The target is the acyl carrier protein from Ignavibacteriota.

Target sequence: MSEQKYSDLIRNFIVDNFLFGDDSQLKNDTPLFEKGIIDSTGVLELVSFIEENYKITILDDELVQDNFSSISSIEKFLQNKLNNKNS

Starting nanobody, numbered sequentially along the chain: EVQLVESGGGLVQPGGSLRLSCAASGFTTRPITYGWFRQAPGQEREFVALIRVVDGSTDYSDSAKGRFTISRDNAKNTVYLQMNSLKPEDTGVYFCAADLLIAETVSASLFKYWGQGTQVTVSS

In silico complex, binder last:
């Protein structure tokens, strides 16, 4: 599987659920925790979305703050998970 | 309702010991990191110690290393801070903190849940 469109799905989830549809200030490297866009409860909501849409399981030891600190970090984490899913 | 309730604070002489407790309740998802922070009058909240539920690993501030021990009782959802060789500079309000993610930094801003604090006073 290729690493396309992950940013679109993750970005749309963040915009819809945490930014109320306003994506004007959101970049791929925006620090989501420091800007108050997401907190640990919001990460668990995002994790549930990812698990359902990609049919994967995110483990407790993968719930590391740095994996979810920006869209770029989330995309990198998700790409690693999806590459390992097929092995 | 999520609650973190600290206890065990008090007045102690230099060189003495105290054991702080933090009882956690009301979490629908079990917290993955617990921490202790302290705040002296007129100062910012300062990291003391943390423990990660996933593997029991701990981190300590330089001032806490060798004197303080964080531990956890899984059966009671209770976190402890054993404080030995207490000094006047350890005086402050000690806060229990928790987060639903594994903490890789010791910044107070990354912890979502906080207790109300327990006073520790070290004086002769």

Every structure and outcome here reflects how a computation saw the interface, and none was measured at the bench.

The first candidate carried I32→L in CDR1, and predicted binding was greatly improved. Isoleucine had rested against the target's L63 alone, whereas leucine reached both L63 and D60, and the binder's R30 gained a salt bridge to that aspartate. The two side chains are the same size, so moving the branch away from the backbone probably let the loop fit more closely. This became the baseline.

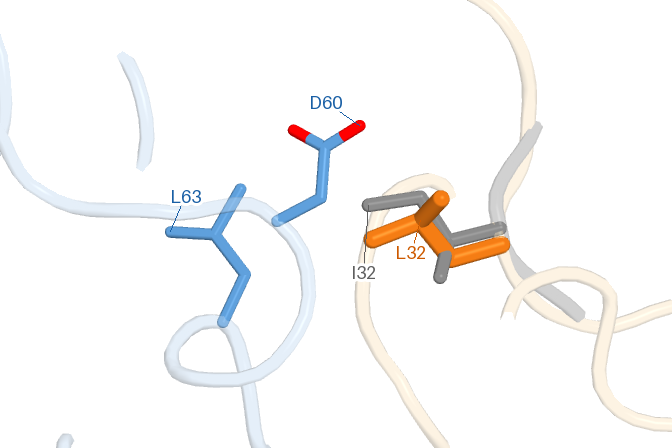
I32→L beside target D60 and L63, with the old side chain in gray, the new one in orange and target residues in blue. Dashes in these pictures mark polar contacts in a single prediction; the text counts only contacts that most of the models share.

L32→E + D99→K was predicted to be severely damaging. The nanobody could no longer be placed reliably, leaving only the old contacts to reason from. Glutamate would bring a negative charge up to the target's D60 and the hydrophobic L63, while lysine would reverse the charge of a CDR3 residue that had hydrogen-bonded to target S40 and Q65. Either could have been responsible.

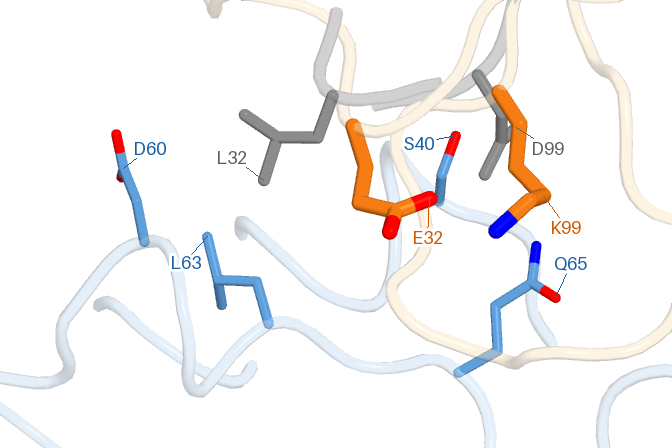
L32→E + D99→K laid onto the baseline pose, with target S40, D60, L63 and Q65.

With L100→F + I102→A, both in CDR3, predicted binding was sharply reduced. Phenylalanine still lay against target S40 and L44. Alanine, however, gave up the isoleucine's packing against target D61, L63 and V64, and kept the main-chain hydrogen bond to L63 but not the one to Q65. The binder's D99 and L110 also lost their bonds to Q65, and L110 left target F33. The missing bulk at 102 seemed the likelier cause, though the pairing left that unproven.

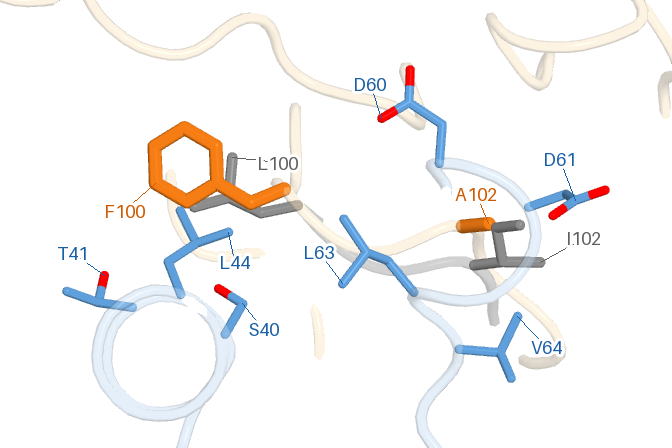
L100→F + I102→A among target S40, T41, L44, D60, D61, L63 and V64.

On its own, I102→Y reduced predicted binding. Tyrosine still touched target D61 and V64 and held the backbone bond to L63, but it neither packed against L63 nor paired with the Q65 backbone. The binder's D99 and L110 shed the same contacts as in the previous candidate. A long, flat ring apparently suited this spot less well than a compact, branched side chain.

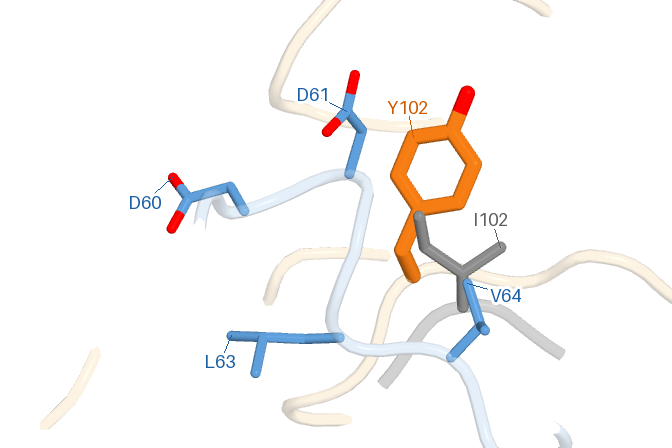
I102→Y next to target D60, D61, L63 and V64.

The candidate L101→E + I102→L showed a large reduction in predicted binding, and no dependable binding mode emerged. The binder's L101 had been nestled among target F33, S40, V43, L63 and Q65, a substantially hydrophobic pocket where burying a carboxylate should be costly. Leucine at 102 was the milder change chemically, but its effect on the packing against target D61, L63 and V64 could not be separated out.

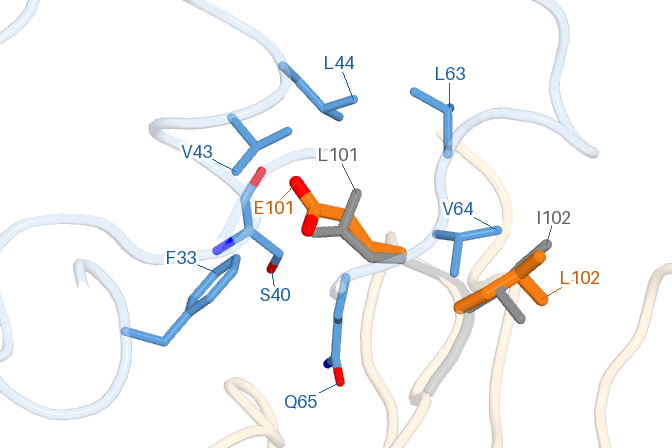
L101→E + I102→L superimposed on the baseline pose, with target F33, S40, V43, L44, L63, V64 and Q65.

Further along CDR3, E104→R + T105→D was predicted to be advantageous. Glutamate had lain against target V64 and D66, which put like charges side by side, and arginine kept that packing without the repulsion. Position 105 went from grazing target Q65 to having no consistent partner. Relief of the charge conflict was the natural reading, although neither substitution was tested alone. Both joined L32 in the baseline.

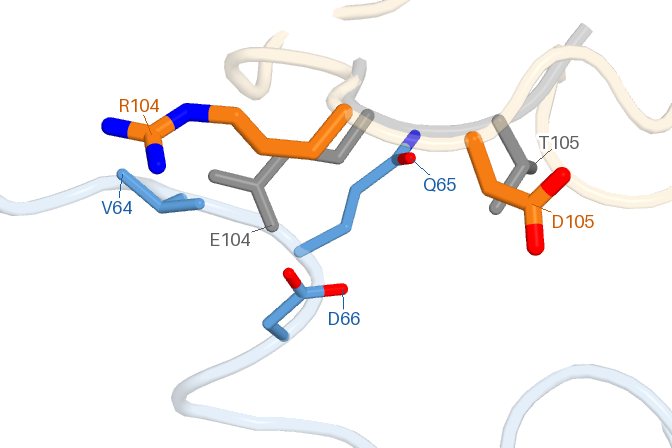
E104→R + T105→D near target V64, Q65 and D66.

Predicted binding was reduced by L32→N + A103→Q. Where leucine had covered target D60 and L63, asparagine only brushed L63, and the salt bridge from the binder's R30 disappeared. Glutamine at 103 made fuller contact with target Q65 than alanine had, yet the binder's D99 lost its bond to Q65 and its L110 came away from target F33. Losing the hydrophobic contact in CDR1 may have outweighed anything gained at 103.

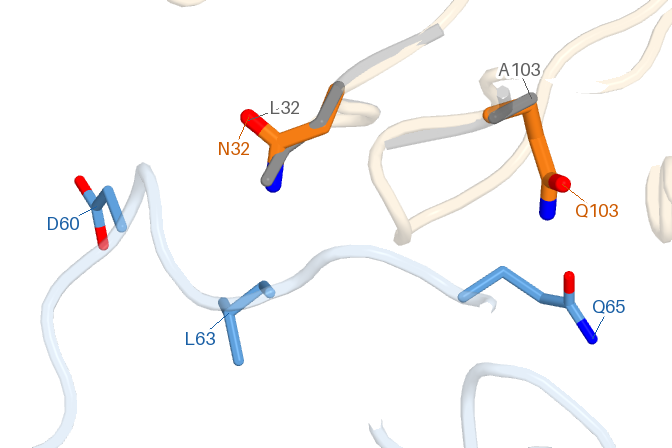
L32→N + A103→Q with target D60, L63 and Q65.

D99→T + I102→F was highly damaging in the prediction, which gave no trustworthy arrangement of the two proteins. Threonine lacks the carboxylate of the aspartate that had bonded to target S40 and Q65. Phenylalanine put a ring where isoleucine had fitted against target D61, L63 and V64, much as tyrosine had. Both changes plausibly contributed.

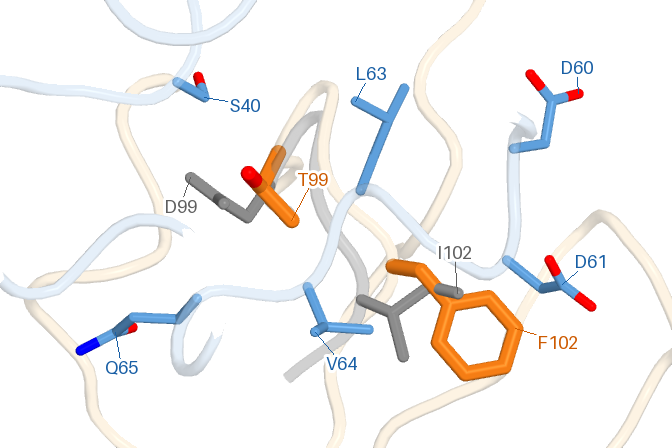
D99→T + I102→F alongside target S40, D60, D61, L63, V64 and Q65.

Next came L101→W + K112→T, for which predicted binding was greatly reduced. The placement of the nanobody became uncertain. Tryptophan may simply have been too large for the leucine's pocket between target F33, V43 and L63. Meanwhile, threonine removed the charge of a CDR3 lysine that, in this baseline, formed a salt bridge with target D39 and a hydrogen bond with T41.

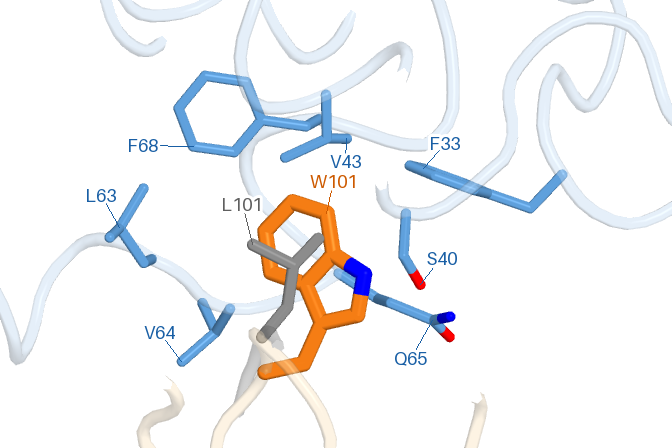
L101→W amid target F33, S40, V43, L63, V64, Q65 and F68.

Combining L32→I + K112→W was predicted to be very damaging, and the complex had no well-defined geometry. Returning to isoleucine undid the favorable leucine contact with target D60, while tryptophan could not replace the lysine's ion pair with target D39. The starting design had held a defined pose with I32, which suggested that the change at 112 added a cost of its own.

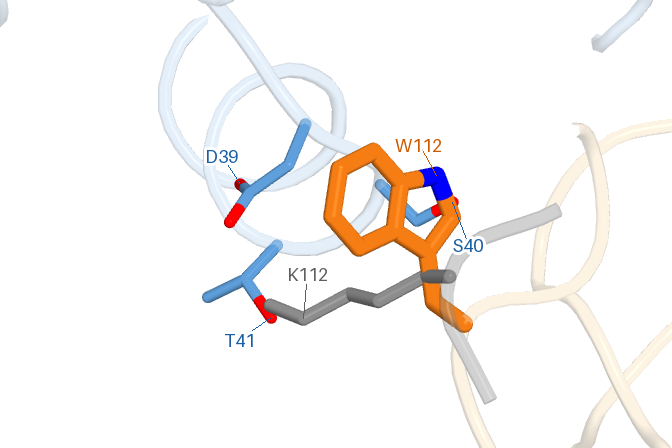
K112→W beside target D39, S40 and T41.

V106→T left predicted binding essentially unchanged. Neither residue at this CDR3 position made lasting contact with the target, which probably explains why trading a methyl group for a hydroxyl was tolerated. A hydrogen bond from the binder's Y113 to target T41, also present at the start, reappeared without evident benefit. The baseline kept its valine.

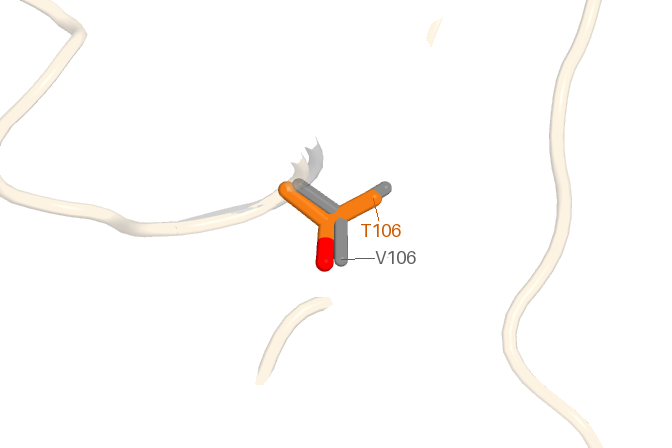
V106→T, with no target residue near enough to be drawn.

The single substitution D99→Q strongly reduced predicted binding. Glutamine kept the hydrogen bond to target S40 but lost the one to Q65, and the backbone of the binder's L110 also let go of Q65. Those were modest changes for so large an effect. Glutamine is both longer than aspartate and neutral, so charge or fit may have mattered beyond the individual bonds.

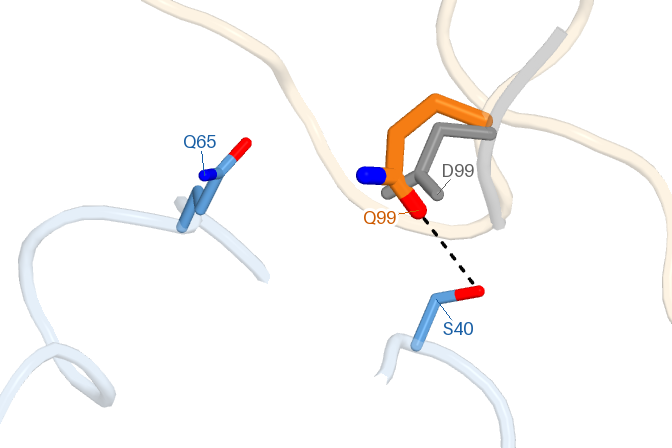
D99→Q with target S40 and Q65.

For D99→E + I102→H, predicted binding was reduced. Glutamate, like glutamine, bonded only to target S40. Histidine behaved like tyrosine, staying against target D61 and V64 while losing the L63 packing and the Q65 backbone bond, and the binder's L110 lost its hold on target F33 and Q65. That this pair cost less than D99→Q alone hinted that a negative charge at 99 was worth keeping.

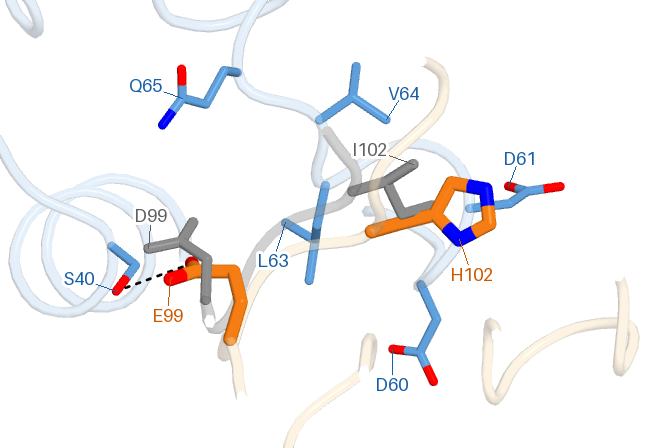
D99→E + I102→H among target S40, D60, D61, L63, V64 and Q65.

L100→N + L110→T was predicted to be strongly damaging. Asparagine remained against target L44 but no longer against S40, and threonine preserved the backbone bond to target Q65 while losing F33. Each substitution exchanged a leucine for something smaller and more polar, so poorer coverage of the target's hydrophobic surface was a reasonable explanation, with the share of each unknown.

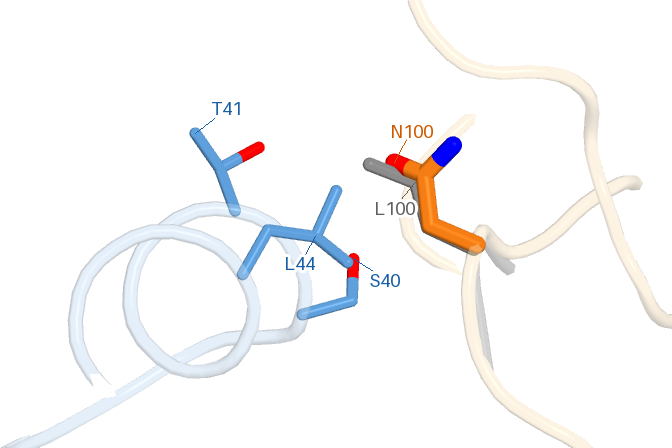
L100→N next to target S40, T41 and L44.

With A103→L + R104→T, predicted binding was improved. Leucine settled against target Q65, which alanine had hardly reached, and threonine replaced the arginine's packing against target V64 and D66 with a hydrogen bond to D66. The binder's D99 and L110 lost their hydrogen bonds to Q65, and its K112 lost the one to target T41, so those bonds were evidently dispensable here. The added nonpolar contact, the short hydroxyl donor or both may have compensated. The two substitutions were carried into the baseline.

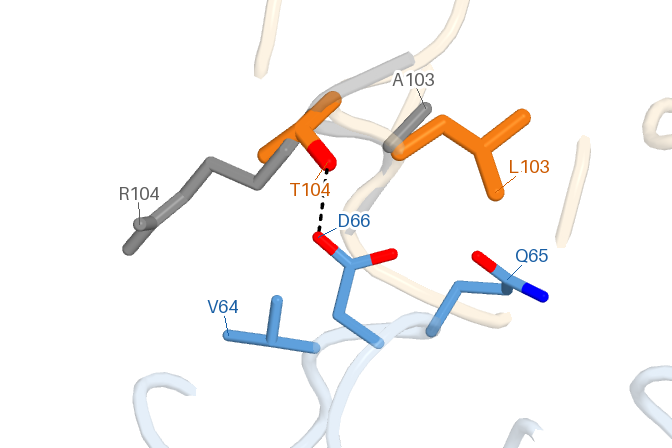
A103→L + R104→T beside target V64, Q65 and D66.

The pair L100→I + L110→V reduced predicted binding by a wide margin. Isoleucine kept the leucine's contacts with target S40 and L44, but the shorter valine no longer reached target F33 and only skimmed S40 and Q65. The binder's K112 also stopped packing against target D39. Both replacements are hydrophobic but branch next to the backbone, suggesting that leucine's shape or reach mattered at one or both sites.

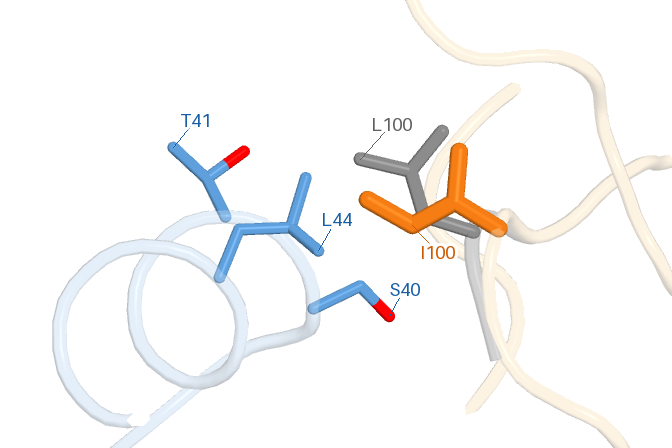
L100→I near target S40, T41 and L44.

L101→S was predicted to be severely damaging, and no convincing complex formed. A small, polar serine would leave the pocket lined by target F33, V43 and L63 largely empty. With nothing else changed, this candidate tied the loss directly to position 101, in line with the paired candidates that had put glutamate or tryptophan there.

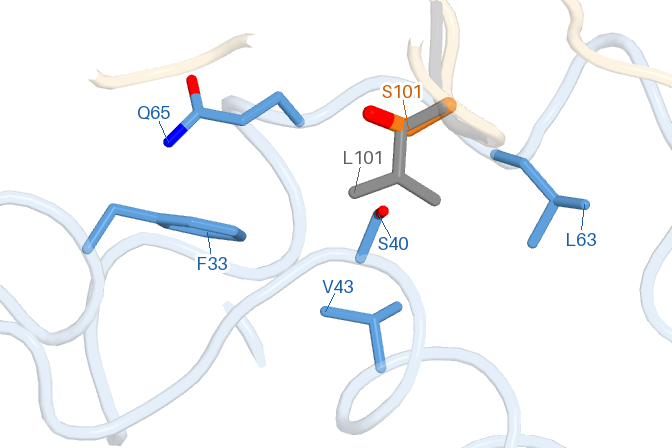
L101→S placed on the baseline pose, with target F33, S40, V43, L63 and Q65.

The best design overall carried I32→L + A103→L + E104→T + T105→D relative to the start, and its predicted binding was greatly improved, with a confidently modelled interface.

Its sequence: EVQLVESGGGLVQPGGSLRLSCAASGFTTRPLTYGWFRQAPGQEREFVALIRVVDGSTDYSDSAKGRFTISRDNAKNTVYLQMNSLKPEDTGVYFCAADLLILTDVSASLFKYWGQGTQVTVSS

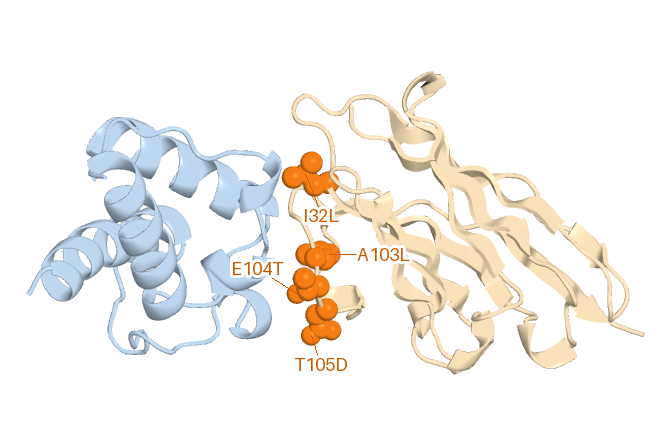
The whole final complex, with the target in pale blue, the binder in pale orange and the side chains that differ from the start as orange spheres.

Taken together, the predictions favored a binder that laid aliphatic side chains of the right shape across the target's hydrophobic patch and met the surrounding acidic residues with positive charges or hydrogen-bond donors. CDR3 carried most of the interface. Its L101 filled the pocket at target F33, V43 and L63, and its I102 packed against target D61, L63 and V64 while pairing with the target's backbone. Binder leucines at 100 and 110 covered target L44 and F33, respectively. In CDR1, leucine at 32 was strongly preferred to isoleucine against target D60 and L63.

Around that core, the predictions favored aspartate at binder position 99 facing target S40, with the binder's K112 and R30 paired to target D39 and D60. Positions 103 to 106 offered the most room for change, and the best combination placed leucine at 103 against target Q65 and threonine at 104 beside target D66. The candidates that fared poorly argued against polar or shortened residues at the hydrophobic positions, aromatic rings at 100 to 102, replacing the binder's D99 or K112, and acidic side chains directly facing target D60 or D66, although several of those cautions rested only on paired substitutions.